# Designing a minibinder for DinB

The target is the bacterial damage-inducible protein DinB.

Target sequence: MDTLSQFKDELEAEYQTTRKFFEAYPEGKNDFAPHEKSMKMMPLATHISEIFGWPDVMLKTSDLDFAKGDFQPKHLSTKEDLLQTLDENFKSAEKALDNAKEEDLNETWALKNNGQEIAKWTKYGSIRHSLNQITHHRAQLGVYYRLNDIPLPGSYGPSADHQSF

Starting binder sequence: QASKSSLYYDFLQWFVDQQYYAAEDDGDGDDGKLSPEEKQALYDMVANFAKALGLEDLLDENFEEMSDLEFLEVMRRILNAR

Modelled complex:
């Protein structure tokens, strides 16, 4: 079984669905949240767009060291920025998956601070978690859309608003 | 240039949650899975996060005296405060 081919197919399917969500993104609703303790809509969508780039980082590196990087959040403000970020991140991850070998997935990927290892996973496990996070947060975004009367694209099947055509 | 911040903090939160729920109270003591160096490194990262969010009041300067479970609970609360 070719795990990289399955990751690539899964990521592409999630990309196509997520892109439909961002095309429907409601202008003027960036600050909407269903509760004061919930993420606002634009930060949530931004986070989803960023996750598509995580496999590229994991395949190109063995770790992220907090002492060696700029770890400030990205702030997007427009639908166009969401789409551009999503497209760029997906393209980078697709290329990284194309260039990887199956044996790479058994390598360790870690979080570090100042050279000290904090936590580690296999690259397989870290990419698998990334894929899970896409669907988790996109489901949140779907609820935000419903609360704002935005028609939902299908996600793993038809929705009440959209029958697959 | 794409930010790596969301990746770092998501995986840190995932790790801390896993350690917290796996922690044992019944005799593992402070020699569990975290070395003093690992505790310091985790504290420093979470402290920077707390400062960026204005949550410095949740930090405890006596973290080295905490059991692993107590330490992980504090780190988890700060990471989940968003």
């Amino acid at each position: 079984m070719d795990t990289l081919s399955q990751f690539k197919d899964e990521l592409e399917a999630e990309y196509q669905t997520t892109r439909k969500f961002f095309e429907a993104y409601p202008e003027g609703k960036n600050d909407f949240a269903p509760h004061e303790k919930s993420m606002k809509m634009m930060p949530l969508a931004t986070h989803i767009s960023e996750i598509f780039g995580w496999p590229d980082v994991m395949l190109k590196t063995s770790d992220l060291d907090f002492a060696k990087g700029d770890f400030q959040p990205k702030h997007l403000s427009t639908k166009e920025d969401l789409l551009q970020t999503l497209d760029e991140n997906f393209k980078s991850a697709e290329k990284a998956l194309d260039n990887a070998k199956e044996e790479d997935l058994n390598e360790t990927w870690a979080l570090k601070n100042n050279g000290q290892e904090i936590a580690k996973w296999t690259k397989y496990g870290s990419i698998r978690h990334s894929l899970n996070q896409i669907t988790h947060h996109r489901a949140q975004l779907g609820v935000y859309y419903r609360l704002n009367d935005i028609p939902l694209p299908g996600s793993y099947g038809p929705s009440a608003d959209h029958q697959s055509f | 240039q794409a930010s790596k911040s969301s990746l770092y903090y998501d995986f840190l939160q995932w790790f801390v949650d896993q350690q917290y729920y796996a922690a044992e109270d019944d005799g593992d003591g402070d020699d569990g899975k975290l070395s003093p160096e690992e505790k310091q490194a985790l504290y420093d990262m979470v402290a920077n996060f707390a400062k960026a969010l204005g949550l410095e009041d949740l930090l405890d300067e006596n973290f080295e005296e905490m059991s692993d479970l107590e330490f992980l609970e504090v780190m988890r609360r700060i990471l989940n405060a968003r």

All structures and effects described here are model-based predictions, untested by experiment.

## Helix 1 and the target's tryptophans

Is the effect of Lys4Ile plus Phe11Tyr on affinity positive, negative, or null?

Prediction: Negative. The binder's Phe11 packs against the target's Trp54, Met58, Trp109, Leu111, Trp121, Ser126 and His129. Tyrosine keeps only Leu111 and His129, and the binder shifts. Its hydroxyl may suit this largely nonpolar pocket poorly, but Ile4 also trades target Phe71 for Val57, so the cause is uncertain.

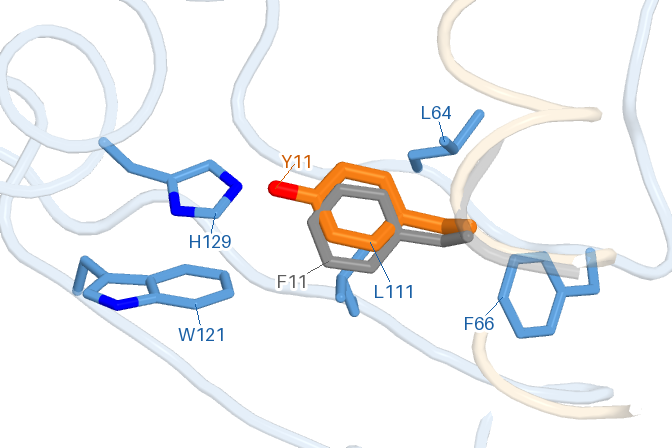
Phe11Tyr near target Leu111, Trp121 and His129, with the old binder laid onto the new pose, the old side chain gray, the new one orange and target residues blue. Only one of the repeated predictions is pictured each time, with dashes for its possible hydrogen bonds; a bond that most other predictions lack is treated as absent in the text.

For binding, is the Ala2Ser, Phe15Leu mutant an upgrade or a downgrade?

Prediction: A downgrade. Ser2 settles against target Lys74, which alanine only grazes. However, Phe15 rests on target Ile118, Ala119 and Trp121, whereas leucine hardly reaches Ile118, and the binder moves. Losing the broad aromatic ring is the likelier cause.

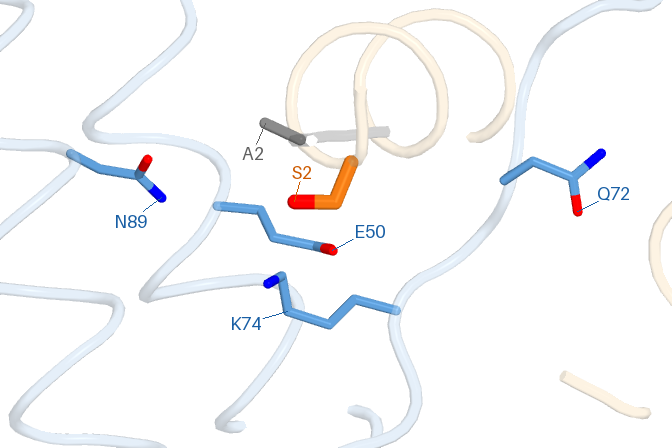
Ala2Ser near target Glu50, Gln72, Lys74 and Asn89.

## Helix 2 and the start of helix 1

What is the call on Leu53Tyr: keep, cut, or indifferent?

Prediction: Keep; binding improves. Leu53, in helix 2, makes no lasting target contact. Tyrosine reaches the target's loop residue Pro73, as does the neighboring Ala52. Aromatic rings pack well on proline, which probably explains the gain. This mutant becomes the parent sequence, the best design so far and the basis for further substitutions.

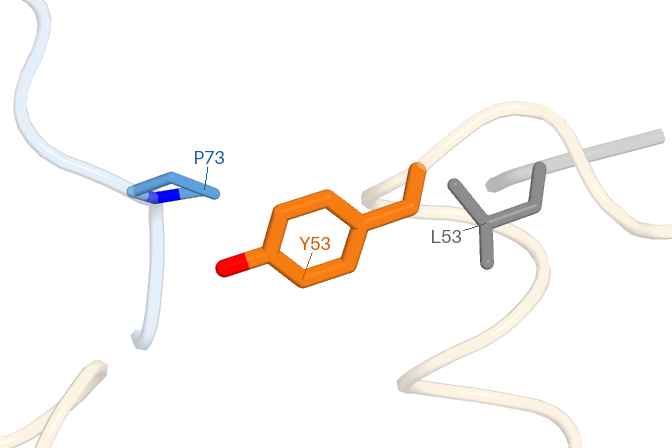
Leu53Tyr beside target Pro73.

Does the Leu7Glu, Glu37Ile, Ala41Val mutant bind more strongly or more weakly than the parent sequence?

Prediction: Far more weakly. No reliable bound arrangement emerges. In the parent sequence, positions 37 and 41 only brush the target, while Leu7 nestles among its Trp54, Val57, Met58, Leu64 and Trp109. Burying a charge there is the most plausible problem, though it is not tested alone.

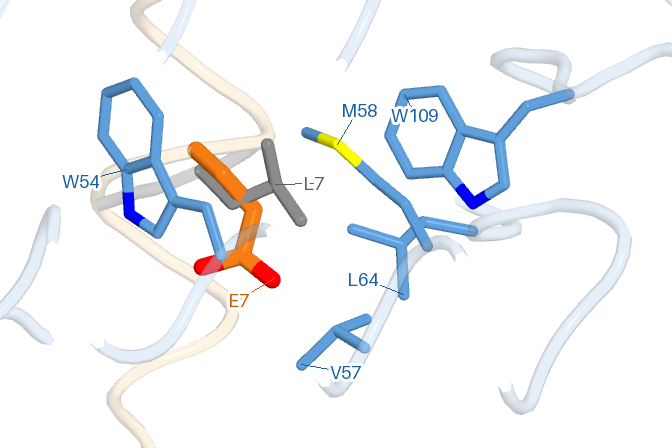
Leu7Glu with target Trp54, Val57, Met58, Leu64 and Trp109.

Is the effect of Lys4Arg on affinity positive, negative, or null?

Prediction: Essentially null. Lys4 now lies against target Val57 and Leu64, and arginine retains Leu64. Both side chains are long and positively charged, and seem interchangeable here. The parent sequence keeps lysine.

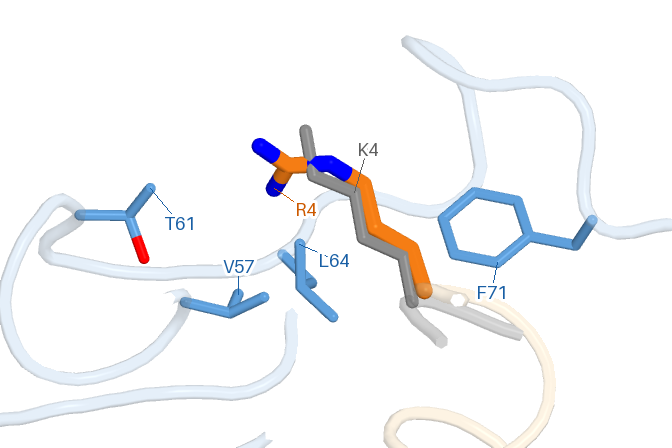
Lys4Arg near target Val57, Leu64 and Phe71.

## The middle of helix 1 and the target's Phe66 region

Is the Tyr8Lys, Leu12Ala mutant an upgrade or a downgrade?

Prediction: A downgrade in binding. Tyr8 contacts target Leu64, Phe66, Phe71 and Leu111 and hydrogen-bonds to the Lys112 backbone. Lysine keeps Leu64 and Phe71 and bonds to the Lys68 backbone instead, as the binder shifts. A charge may be unwelcome on this oily patch, although trimming Leu12, itself only a marginal contact, could contribute.

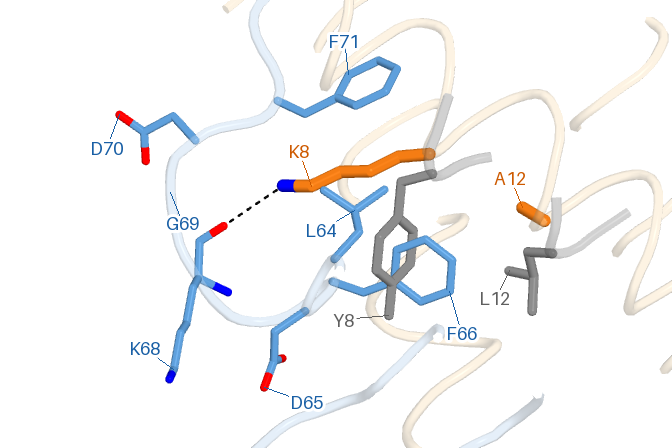
Tyr8Lys and Leu12Ala near target Leu64, Phe66, Lys68 and Phe71.

What is the call on Phe11Trp: keep, cut, or indifferent?

Prediction: Cut; binding worsens. Tryptophan retains much of phenylalanine's pocket but loses the target's Trp54 and Met58. The larger ring probably cannot seat itself as well.

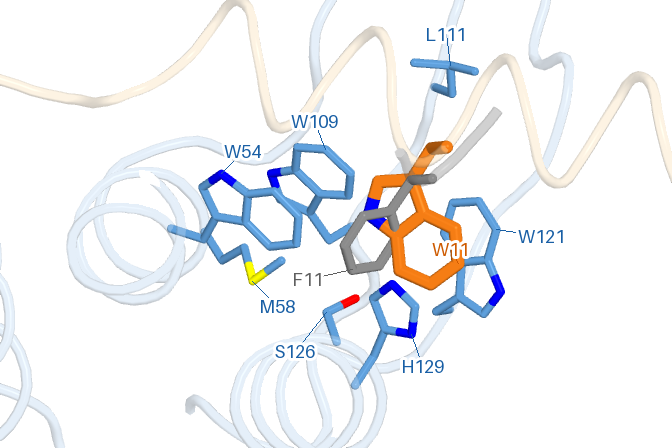
Phe11Trp among target Trp54, Met58, Trp109, Leu111, Trp121, Ser126 and His129.

Is the Gln19Tyr, Asn48Gln mutant a stronger or a weaker binder than the parent sequence?

Prediction: A stronger binder. Position 19 makes no persistent target contact in either form, and Gln48 lies on target Phe66 just as asparagine does. The binder's Arg82 gains a backbone hydrogen bond with target Met39, while Ser3 loses one to Trp54. These contacts do not clearly explain the gain. Both substitutions enter the parent sequence.

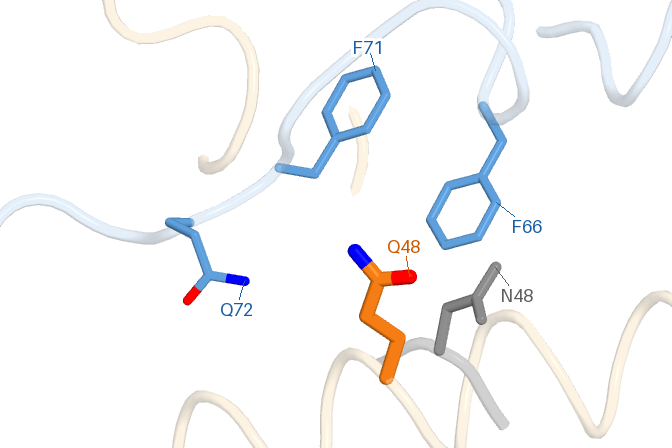
Asn48Gln near target Phe66, Phe71 and Gln72.

Is the combined effect of Ala2Ser, Tyr8Ala and Lys39Arg on affinity positive, negative, or null?

Prediction: Positive. Ser2 leaves alanine's place on target Gly53 and Val57 and hydrogen-bonds to Lys74. Ala8 keeps target Phe66 and Phe71 while giving up Leu64, Leu111 and the Lys112 bond. Binder position 39 stays out of steady contact. Elsewhere, Leu12 gains target Phe66 and Ala41 gains Ile118. A smaller residue at position 8 may let the helices settle more snugly, but no substitution can be credited alone. All three are carried forward.

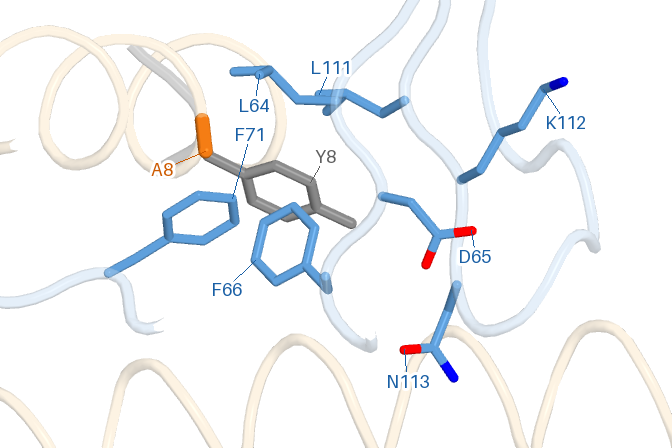
Tyr8Ala near target Leu64, Phe66, Phe71, Leu111 and Lys112.

For binding, is Trp14Gln an upgrade or a downgrade?

Prediction: A downgrade. Trp14 packs against target Trp121 and His129, but glutamine holds only His129. New hydrogen bonds from the binder's Ser2 and Ser3 apparently cannot replace the lost aromatic packing.

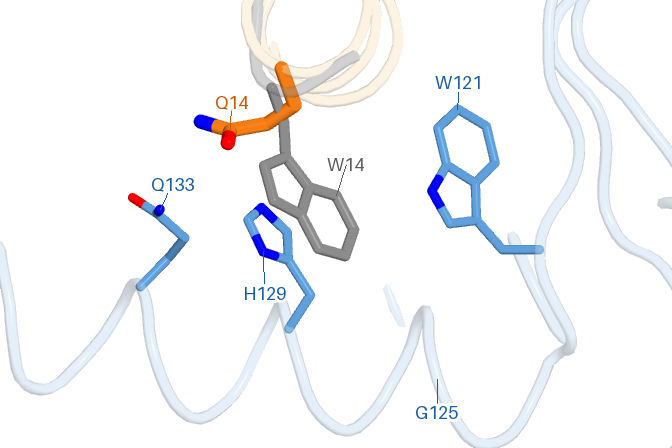
Trp14Gln near target Trp121, Gly125, His129 and Gln133.

What is the call on Ala8Ser: keep, cut, or indifferent?

Prediction: Cut; binding worsens sharply. Ala8 touches target Phe66 and Phe71, and serine keeps only Phe66. A hydroxyl is probably costly beside these rings, and serine also favors helices less than alanine does. Together with the lysine mutant, this suggests that position 8 needs nonpolar surface.

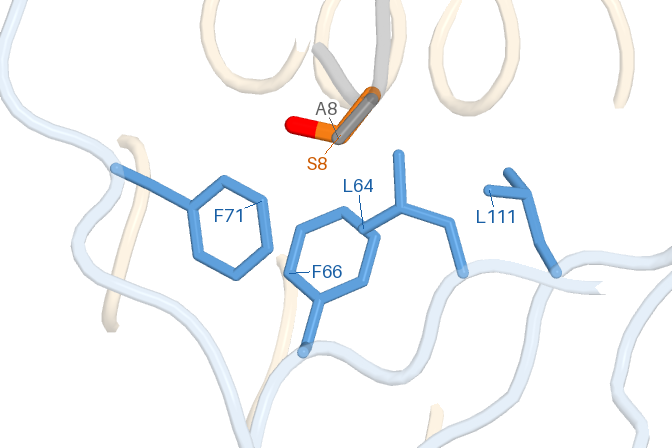
Ala8Ser near target Leu64, Phe66, Phe71 and Leu111.

## The binder's ends and the central pocket

Does the Ser3Asp, Lys4Tyr, Gln48Arg mutant bind more strongly or more weakly than the parent sequence?

Prediction: More weakly. Arg48 keeps the hydrogen bond that Gln48 now makes to the target's Phe66 backbone, adds one to Gly69, and packs on Phe66 and Phe71. Tyr4 loses target Leu64. Asp3, replacing a serine that scarcely makes contact, bonds to the target's Gln72 backbone but sits near the like-charged Asp70. Repulsion and lost packing may outweigh the added bonds.

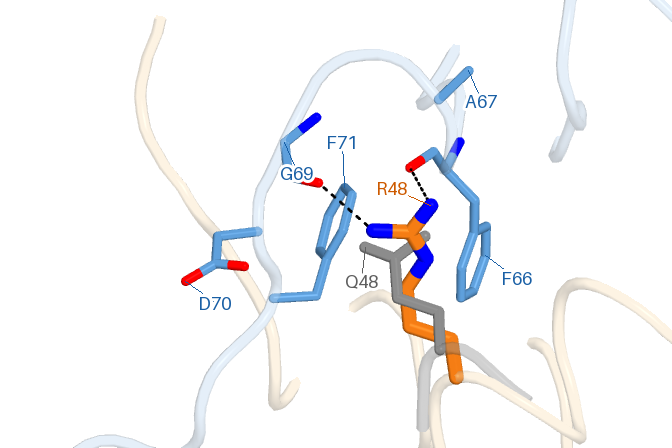
Gln48Arg near target Phe66, Gly69, Asp70 and Phe71.

Is the effect of Ser5Ala on affinity positive, negative, or null?

Prediction: Roughly null. Ser5 hydrogen-bonds to the backbone of target Phe71 and Gln72. Alanine loses both bonds but still packs against both residues, so the bonds seem to add little net benefit. Serine stays.

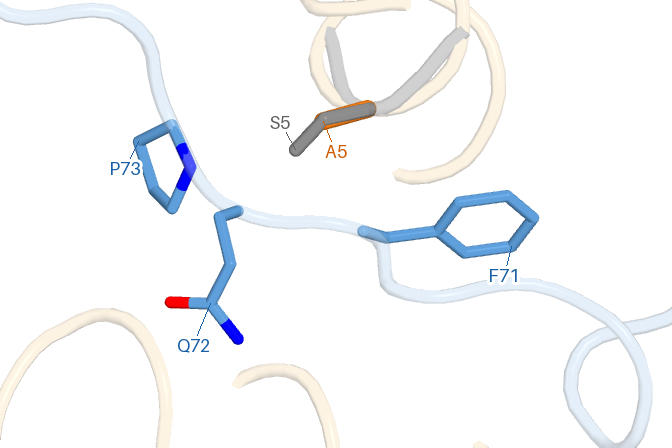
Ser5Ala beside target Phe71, Gln72 and Pro73.

For binding, is Ser3Val an upgrade or a downgrade?

Prediction: Neither; a sideways move. Valine packs on target Gly53 and Trp54, where serine makes only glancing contacts, and Ser2 switches its hydrogen bond from target Lys74 to Glu50. This end of the helix appears to have several comparable arrangements. The parent sequence is unchanged.

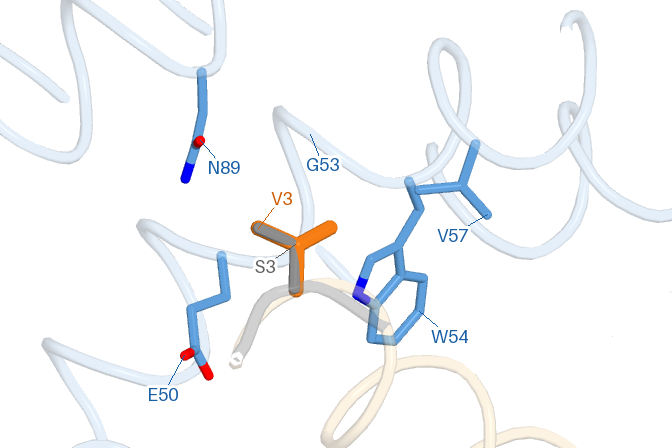
Ser3Val near target Glu50, Gly53, Trp54 and Asn89.

What is the call on Asp44Gln plus Arg82Ile: keep, cut, or indifferent?

Prediction: Cut; binding is much worse. Gln44 hydrogen-bonds to target Asn113, which aspartate only skims. At the binder's tail, Arg82 brushes target Met39, and isoleucine brushes Lys37, Ser38 and Met39. The contacts do not account for so large a loss.

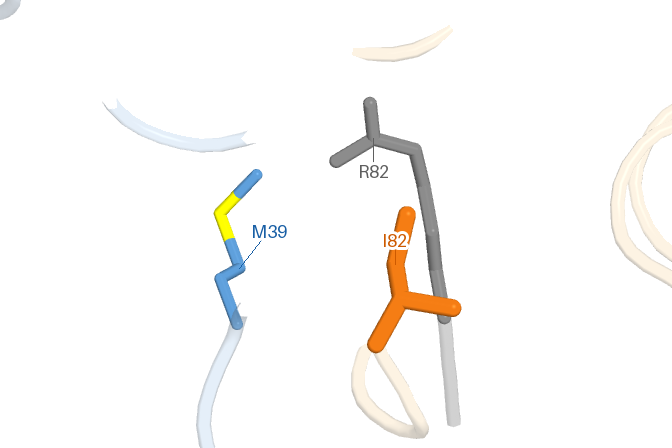
Arg82Ile beside target Met39.

Is the Ser5Ala, Phe11Met mutant a stronger or a weaker binder than the parent sequence?

Prediction: Neither; it binds about equally. Ala5 again keeps its packing without the hydrogen bonds. Met11 loses target Trp54 and His129 but holds Met58, Trp109, Leu111, Trp121 and Ser126. Flexible, nonpolar methionine seems to fit, and unlike tyrosine or tryptophan it preserves the Met58 contact. Asp10 loses its bond to target Gln133 at no evident cost. The parent sequence stands.

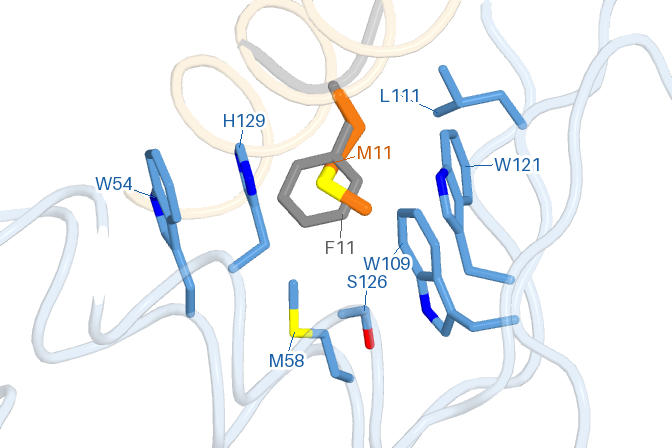
Phe11Met among target Trp54, Met58, Trp109, Leu111, Trp121, Ser126 and His129.

## The whole interface

The best design carries Ala2Ser, Tyr8Ala, Gln19Tyr, Lys39Arg, Asn48Gln and Leu53Tyr. It has a confidently modelled interface and is predicted to bind far better than the starting binder.

Final sequence: QSSKSSLAYDFLQWFVDQYYYAAEDDGDGDDGKLSPEERQALYDMVAQFAKAYGLEDLLDENFEEMSDLEFLEVMRRILNAR

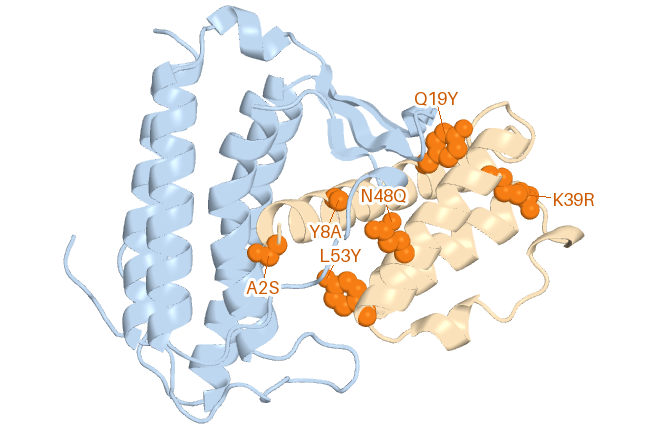
The final complex, with the target pale blue, the binder pale orange and side chains that differ from the start as orange spheres.

The predictions favor a nonpolar face on the binder's helix 1. Leu7 sits against target Trp54, Val57, Met58, Leu64 and Trp109, and phenylalanine or methionine at position 11 fills the adjoining pocket. Aromatic Trp14 and Phe15 cover target Trp121 and its neighbors, while alanine at position 8 suits Phe66 and Phe71. From helix 2, Tyr53 adds a favorable contact with target Pro73. Binder positions 3, 4 and 5 tolerate some variation.

The predictions disfavor serine at position 8, tryptophan at 11 and glutamine at 14. Combined mutants also caution against charge at 7 or 8, tyrosine at 11, leucine at 15, an acid near target Asp70, and pairing Gln44 with Ile82. Overall, well-fitted nonpolar packing appears to count for more than extra hydrogen bonds.